# Side-chain swaps in a nanobody modelled against CyaY

The target is the iron donor protein CyaY from Alphaproteobacteria: MKDNLKNIAQKTLDDFFSLIEENYEEFDVDFEEEVLKFEKDDQIYILSFHEPTSQIWLSSPISGAHHFELKDKNNSKSWFSTRDLKLNLYDLILNEINK

The starting binder is a nanobody of 126 residues: QVQLQESGGGLVQAGGSLRLSCAASGSKRVILGVGWYRQAPGKEREFVAGISYAGNAEYADSVKGRFTISRDNAKNTVYLQMNSLKPEDTAVYYCAVLRLGFGFFNFPNLSNAGYWGQGTQVTVSS

A model of the two together, with the target as the first chain:
Amino acid sequence: MKDNLKNIAQKTLDDFFSLIEENYEEFDVDFEEEVLKFEKDDQIYILSFHEPTSQIWLSSPISGAHHFELKDKNNSKSWFSTRDLKLNLYDLILNEINK
Amino acid sequence: QVQLQESGGGLVQAGGSLRLSCAASGSKRVILGVGWYRQAPGKEREFVAGISYAGNAEYADSVKGRFTISRDNAKNTVYLQMNSLKPEDTAVYYCAVLRLGFGFFNFPNLSNAGYWGQGTQVTVSS
Repeated sequence: MKDNLKNIAQKTLDDFFSLIEENYEEFDVDFEEEVLKFEKDDQIYILSFHEPTSQIWLSSPISGAHHFELKDKNNSKSWFSTRDLKLNLYDLILNEINK
Repeated sequence: QVQLQESGGGLVQAGGSLRLSCAASGSKRVILGVGWYRQAPGKEREFVAGISYAGNAEYADSVKGRFTISRDNAKNTVYLQMNSLKPEDTAVYYCAVLRLGFGFFNFPNLSNAGYWGQGTQVTVSS
């Protein structure tokens, strides 16, 4: 299970890397050593997987620091915020960068 | 609003091949995860294959090694190459876009689909 979590997180970061690089040209995107960084003007997003907690960690220039856990609910999995179980990773990032 | 249109279905003999296409239109939104599903007469709709934006693929056990999912992000189109077709592959094939927030690994759960296509019939004769 733990090994699978790192692979799932890596695929999640791969999705964001490809998505942002291909569709959000205003962002400079860097994905190095399992840390995804994308920035526009002086706004810097950092997204990474924190192995000791099995969480994806996000630093947002708009909403601050977030920690996400993979939750399995009714055979559905998503990365949900540890502080707000209604807040998922994809919605948070996409809603912020589409503004 | 995203519109999905499947194409490429038809009648084929067992052992043959078909390539299905799922084209997205009507929105400038980025299409994230896309899945192919099928529904045979008298059966519930079931997962066939899914692909993430980055190209990570997942397959139902019944089609592994015979079906290949791929995507062309520039054309907003997802393909399902179906080889070594069997009569039990006969079904209406649907493509669907996952809802935001569920991620690519949720393909098998049909409740995660946000938009469905109209479907294309695949009939495999013995």

The site has a helical part, which includes the target's Ile8, Lys11, Asp14, Asp15, Leu19, Glu22, Tyr90 and Leu94. It also takes in a strand running from Ser76 to Ser78 and the loop residues Asn74, Asn75 and Asn88. The nanobody approaches with its three binding loops, CDR1, CDR2 and CDR3. Its residues are numbered sequentially, without an antibody numbering scheme.

All structures here are computed, and all outcomes are judged from their interfaces rather than measured. Each trial makes one swap in the baseline, the best design so far.

## Serine 111 to aspartate

The first trial changes serine 111 to aspartate in CDR3, where the serine has no lasting contact with the target. Predicted affinity is essentially unchanged, and the baseline stays. The aspartate also finds no steady partner, so its negative charge probably has little bearing on the interface.

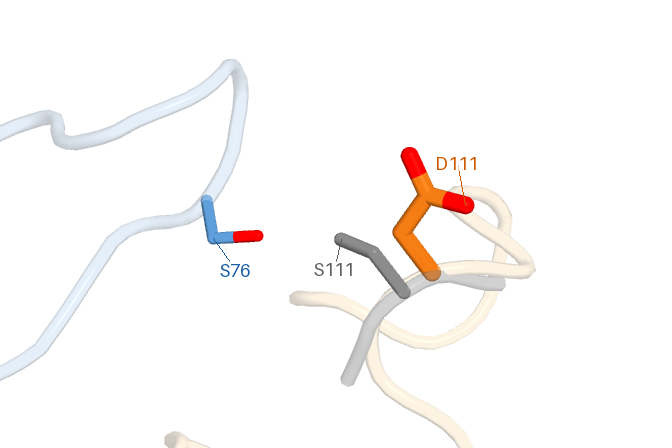
Serine 111 to aspartate near the target's Ser76, with the old side chain in gray, the new one in orange and target residues in blue. Here and below, any dashes link polar atoms that lie close in one sampled model; the text follows the consensus of the predictions, so the two can differ.

## Phenylalanine 105 to glycine

Phe105 in CDR3 rests against the target's Ile8, Leu70, Lys77 and Ser78. Changing phenylalanine 105 to glycine is expected to help, and the variant becomes the baseline.

The ring's packing is gone, but the glycine backbone hydrogen-bonds to the target's Lys77. The binder's Asn56 also gains a hydrogen bond to Asp14, and the backbone of its Gly101 gains one to Asn88. A smaller, more flexible residue may let the loop settle more comfortably along the strand.

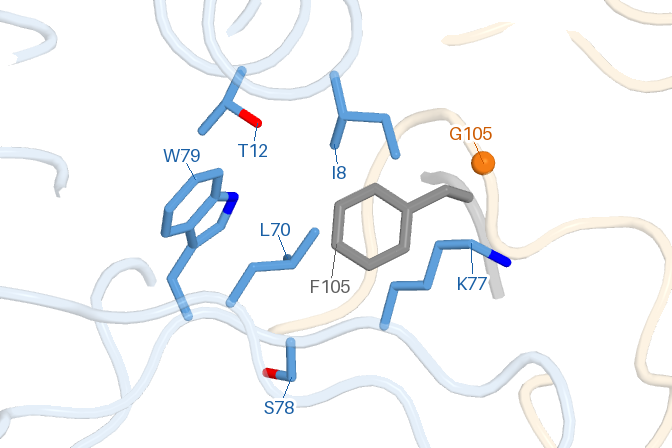
Phenylalanine 105 to glycine, with the target's Ile8, Thr12, Leu70, Lys77, Ser78 and Trp79.

## Phenylalanine 104 to valine

The neighbouring CDR3 ring, Phe104, lies against the target's Lys11. With phenylalanine 104 changed to valine, predicted affinity is much lower, and the swap is dropped.

Valine only grazes Lys11, and the nanobody shifts on the target. Hydrogen bonds from the binder's Tyr53, Asn56 and Gly101 to Asp15, Asp14 and Ser78, respectively, disappear. A broad ring can cover lysine's long hydrocarbon stem, which a short, branched side chain probably cannot.

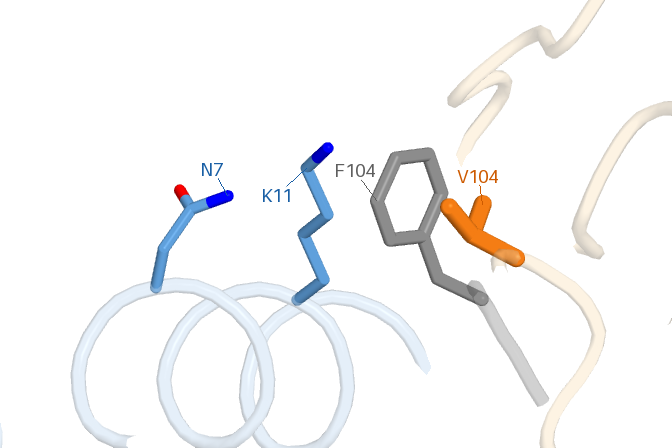
Phenylalanine 104 to valine beside the target's Asn7 and Lys11.

## Leucine 32 to phenylalanine

This trial changes leucine 32 to phenylalanine in CDR1, where the baseline's leucine touches the target's Tyr90. By the model, the variant is more likely to bind, and it is carried forward together with Gly105.

The ring spans the target's Leu19, Tyr90 and Leu94. The binder's Leu100 now meets Tyr90 and Leu94 too, and its Tyr53 settles against Asp15, although the bond from Gly101 to Asn88 is lost. The larger nonpolar side chain seems to fill this hydrophobic patch more completely.

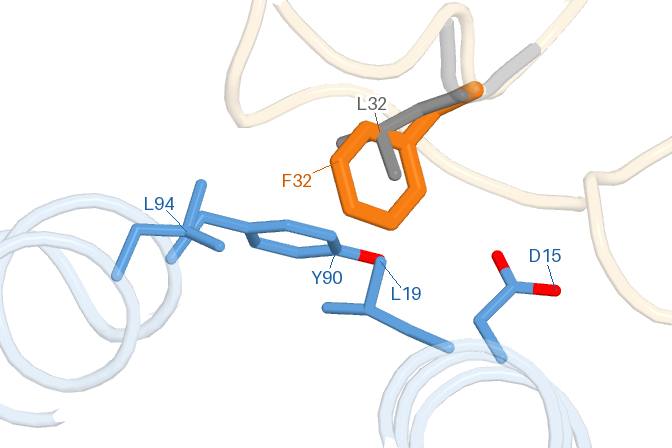
Leucine 32 to phenylalanine among the target's Asp15, Leu19, Tyr90 and Leu94.

## Phenylalanine 104 to valine, with Phe32 present

The swap of phenylalanine 104 to valine is repeated in the new baseline, where the ring still leans on the target's Lys11. It is expected to hurt badly and is not kept. This time the model cannot place the nanobody reliably, so no new contacts can be described. The added packing around the binder's Phe32 apparently cannot make up for the missing ring.

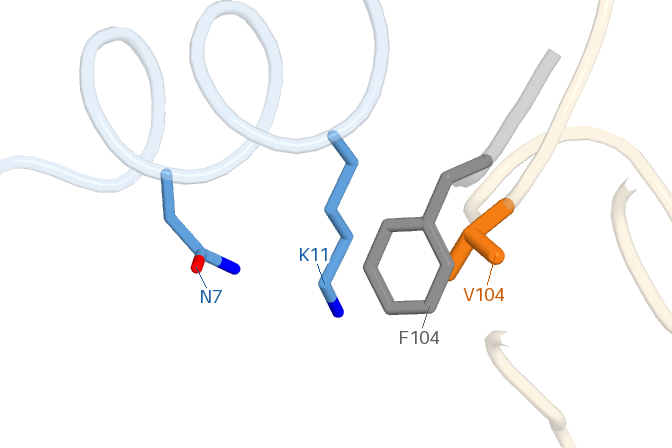
Phenylalanine 104 to valine in the Phe32 design, with the target's Asn7 and Lys11.

## Asparagine 56 to tyrosine

Asn56 in CDR2 touches the target's Lys11 and hydrogen-bonds to Asp14. Changing asparagine 56 to tyrosine lowers predicted affinity, so asparagine stays. Tyrosine preserves both interactions and adds packing against Asp14, so the contacts do not explain the decline.

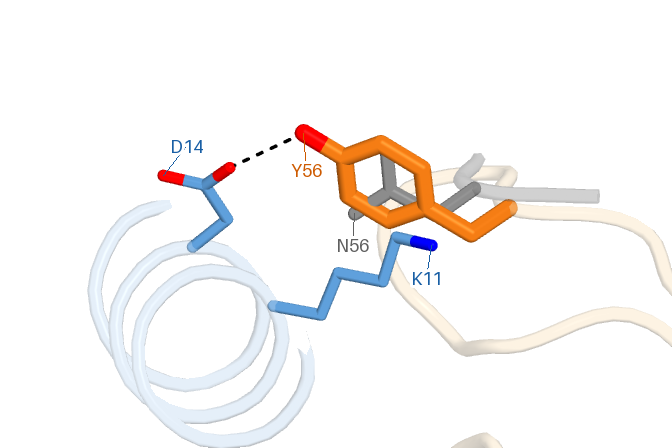
Asparagine 56 to tyrosine next to the target's Lys11 and Asp14.

## Proline 108 to arginine

The next swap is proline 108 to arginine, at a CDR3 position with no persistent target contact. The model makes this variant far less likely to bind, and the baseline holds.

Arginine makes no steady contact either, yet the binder's Tyr53 loses its packing on Asp15, Asn56 its bond to Asp14, and Leu100 its contact with Leu94. Proline restricts the backbone, so it may hold CDR3 in a shape on which the wider interface depends.

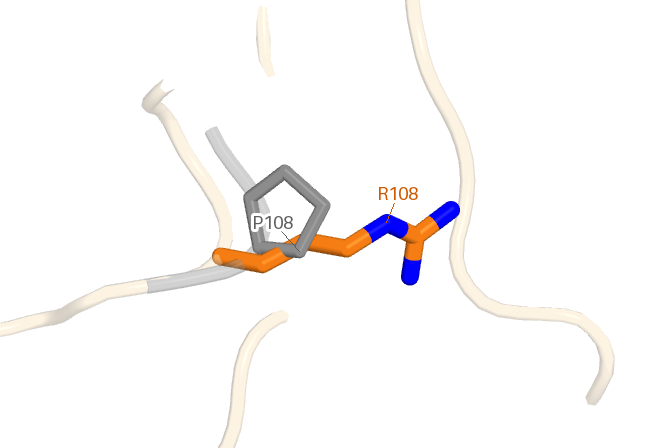
Proline 108 to arginine, with no target residue close enough to be drawn.

## Valine 30 to tryptophan

Val30 in CDR1 sits against the target's Leu19. Changing valine 30 to tryptophan leaves predicted affinity about the same, and valine is retained.

Tryptophan reaches the target's Leu19, Asn23, Tyr24 and Leu94 and hydrogen-bonds to Tyr24, while the binder's Tyr53 loses its packing on Glu22. The position has room for bulk, but the gains and the loss may cancel.

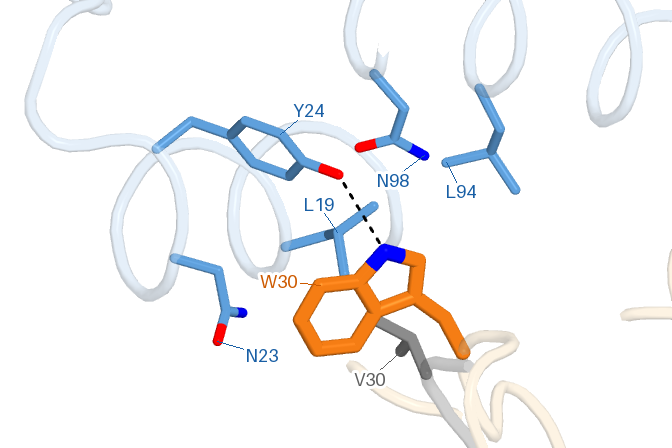
Valine 30 to tryptophan, with the target's Leu19, Asn23, Tyr24, Leu94 and Asn98.

## Leucine 100 to asparagine

Leu100 in CDR3 lies against the target's Tyr90 and Leu94. The swap of leucine 100 to asparagine is expected to hurt and is set aside.

Asparagine leaves that patch and hydrogen-bonds to the target's Ser76, while the binder's Phe102 picks up Ile8, Leu70 and Trp79. The binder's Tyr53 no longer packs against Glu22, and the bonds from Asn56 to Asp14 and Gly101 to Ser78 are lost. A polar amide probably suits the hydrophobic patch poorly, and the rearranged loop does not compensate.

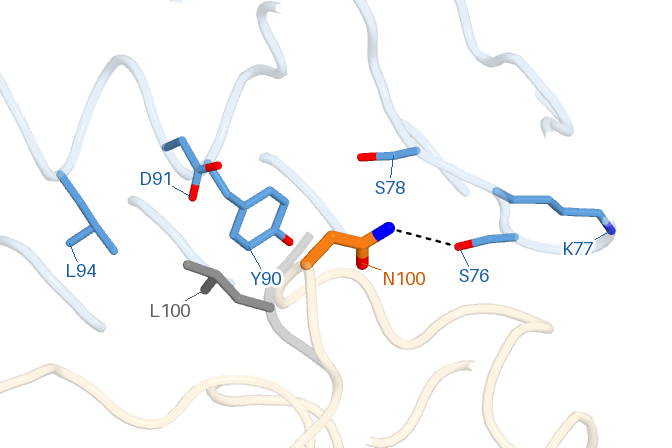
Leucine 100 to asparagine, with the target's Ser76, Lys77, Ser78, Tyr90, Asp91 and Leu94.

## Serine 52 to tyrosine

Ser52 in CDR2 hydrogen-bonds to the target's Asp15. When serine 52 is changed to tyrosine, predicted affinity falls, and the baseline is unchanged.

Tyrosine hardly meets Asp15. The binder's Phe104 and Asn106 gain packing on Ile8 and Ser76, respectively, but Asn56 loses its bond to Asp14 and Leu100 leaves Tyr90. Although tyrosine also has a hydroxyl, it probably holds that group too far from the backbone to replace serine's bond.

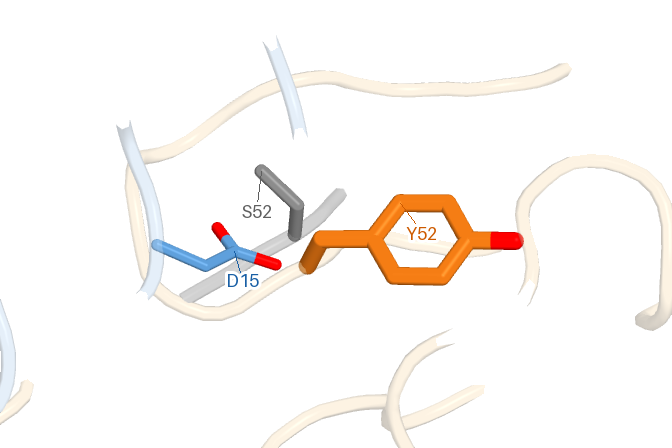
Serine 52 to tyrosine beside the target's Asp15.

## Phenylalanine 104 to alanine

This trial changes phenylalanine 104 to alanine, again replacing the CDR3 ring that covers the target's Lys11. Predicted affinity drops sharply, so phenylalanine remains. No dependable binding arrangement emerges. Together with the valine trials, this suggests that small nonpolar side chains offer too little surface against the lysine.

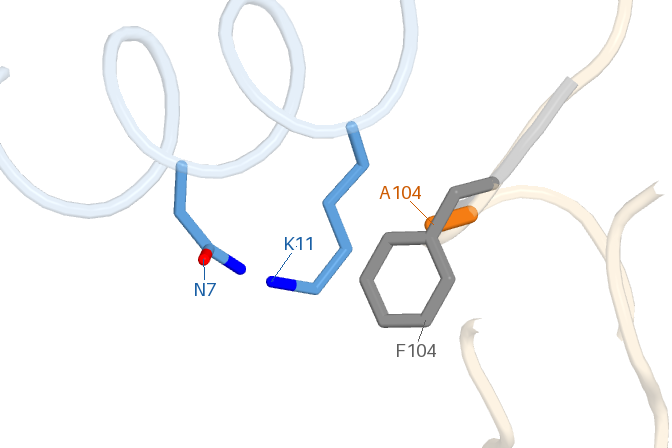
Phenylalanine 104 to alanine near the target's Asn7 and Lys11, with the variant overlaid on the baseline's pose.

## Asparagine 106 to threonine

Asn106 in CDR3 touches the target's Lys77 and hydrogen-bonds to its backbone. Changing asparagine 106 to threonine makes binding much less likely by the model, and the swap is discarded.

The complex is too uncertain for its contacts to be read. Threonine is polar too, but it is shorter and branches near the backbone, so it may be unable to reach the strand as the amide does.

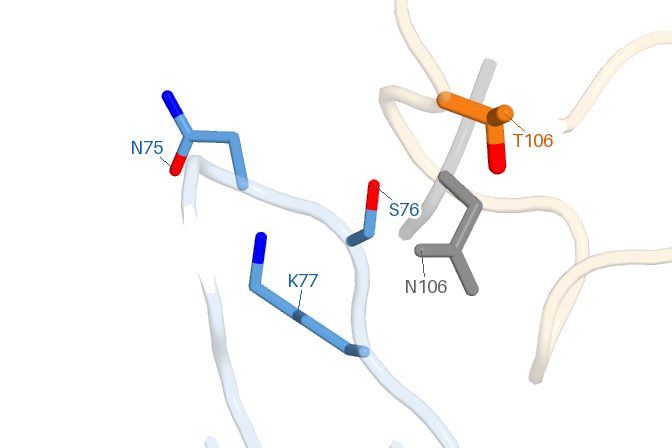
Asparagine 106 to threonine, superimposed on the baseline's pose beside the target's Asn75, Ser76 and Lys77.

## Glycine 101 to phenylalanine

Gly101 in CDR3 hydrogen-bonds through its backbone to the target's Ser78. Swapping glycine 101 to phenylalanine is expected to hurt severely, and glycine is kept.

The ring meets the target's Asp15, Phe16 and Tyr90, but the Ser78 bond is gone. The binder's Tyr53 loses both its backbone bond and its packing with Asp15, and Leu100 loses Tyr90. The added bulk probably wedges into space that these neighbours need.

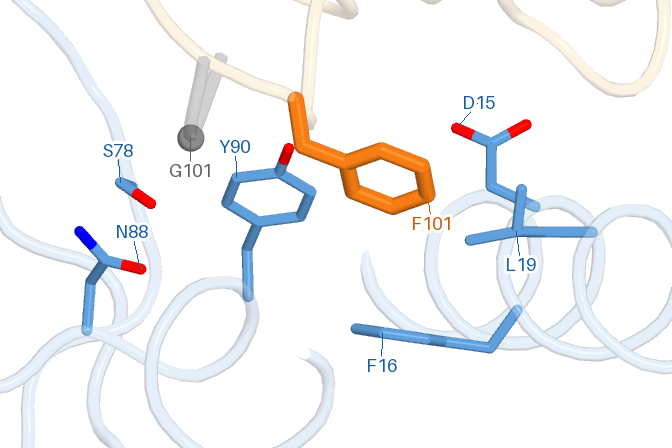
Glycine 101 to phenylalanine among the target's Asp15, Phe16, Leu19, Ser78, Asn88 and Tyr90.

## Serine 52 to leucine

Here the CDR2 residue that bonds to the target's Asp15 is changed again, from serine 52 to leucine. Predicted affinity is far lower, and the baseline stands.

Leucine only brushes Asp15 and has no side-chain group that can hydrogen-bond to a carboxylate. Since the larger tyrosine costs less, size alone is an unlikely explanation. Both results suggest a need for a short, well-placed hydrogen-bond donor.

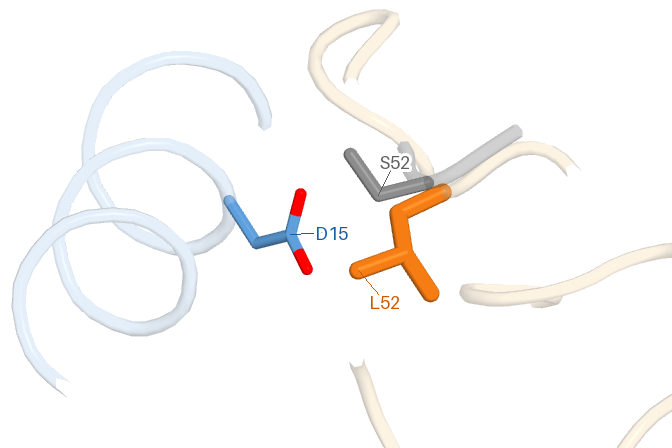
Serine 52 to leucine next to the target's Asp15.

## Phenylalanine 32 to tyrosine

Phe32 in CDR1 contacts the target's Leu19, Tyr90 and Leu94. Changing phenylalanine 32 to tyrosine leaves the design less likely to bind, by the model, and the swap is not adopted.

Tyrosine keeps Leu19 and Leu94 but loses Tyr90. The binder's Val30 also leaves Leu19, and Tyr53 stops packing against Asp15. The extra hydroxyl may fit poorly in this nonpolar patch and nudge the ring aside.

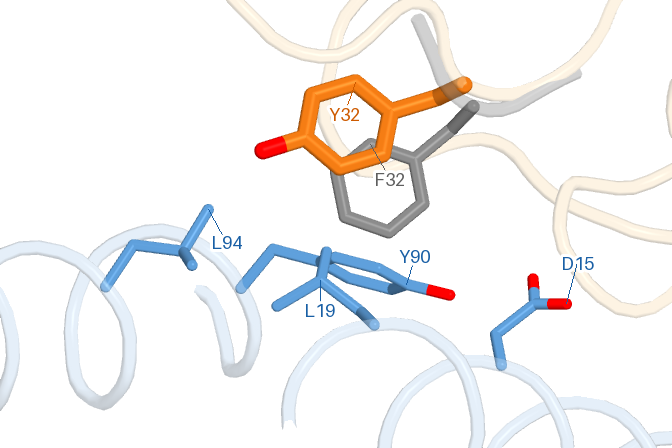
Phenylalanine 32 to tyrosine, with the target's Asp15, Leu19, Tyr90 and Leu94.

## Phenylalanine 102 to glycine

Phe102 in CDR3 lies along the target's Ser76, Lys77 and Ser78. The swap of phenylalanine 102 to glycine is expected to hurt, so the ring stays.

Glycine makes only glancing contact with the target's Asp15 and Tyr90. The binder's Val30 gains Leu94, and Phe104 gains Ile8 and Thr12, but Leu100 loses Tyr90 and Leu94, and Tyr53 loses its packing on Glu22. The ring probably braces CDR3 against the strand.

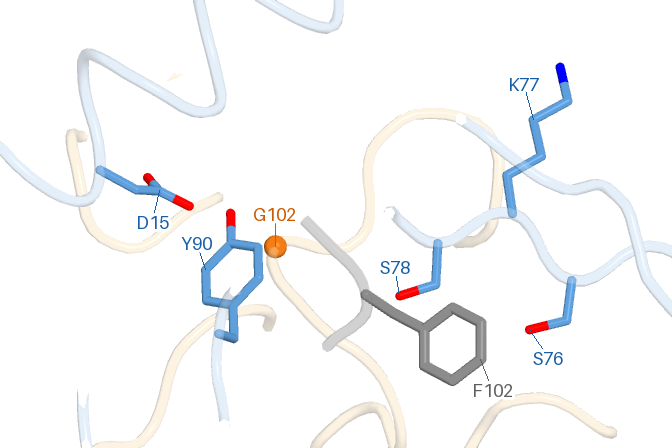
Phenylalanine 102 to glycine, with the target's Asp15, Ser76, Lys77, Ser78 and Tyr90.

## The final design and what the site favors

The best design overall carries phenylalanine 105 to glycine and leucine 32 to phenylalanine. Its predicted affinity is much higher than that of the starting nanobody, although confidence in the modelled interface is only moderate.

Its sequence is: QVQLQESGGGLVQAGGSLRLSCAASGSKRVIFGVGWYRQAPGKEREFVAGISYAGNAEYADSVKGRFTISRDNAKNTVYLQMNSLKPEDTAVYYCAVLRLGFGFGNFPNLSNAGYWGQGTQVTVSS

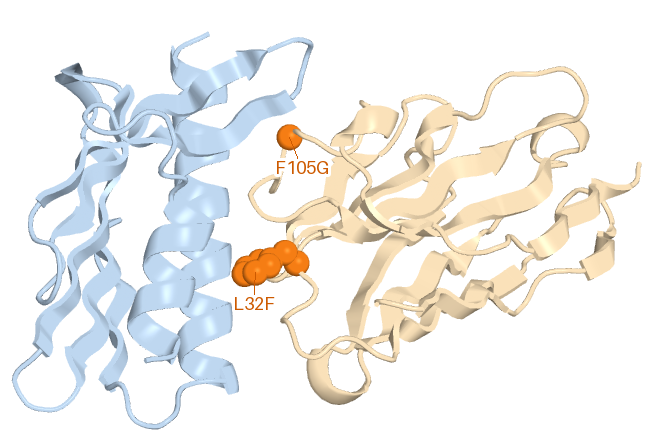
The final complex, with the target in pale blue, the binder in pale orange and the side chains that differ from the start as orange spheres.

On the helical surface, the predictions favor nonpolar cover for the target's Leu19, Tyr90 and Leu94, supplied by the binder's Phe32 and Leu100, and a ring at position 104 against Lys11. The target's Asp15 and Asp14 suit compact hydrogen-bond donors, the binder's Ser52 and Asn56. The binder's Tyr53 also contacts Asp15, Glu22 and Asn23, though no trial tests it.

Along the target's strand, the predictions favor a ring at binder position 102 and an asparagine at 106 that bonds to the Lys77 backbone. Glycines at 101 and 105 and proline at 108 appear to give CDR3 the room and shape it needs.

The swaps to avoid, by the model, are those that add polarity at 32 or 100, add bulk at 52, 56, 101 or 105, remove the rings at 102 or 104, or replace Asn106 or Pro108. Positions 30 and 111 tolerate the swaps tried without clear benefit. Extra contacts at one position appear useful only when the rest of the interface stays largely in place.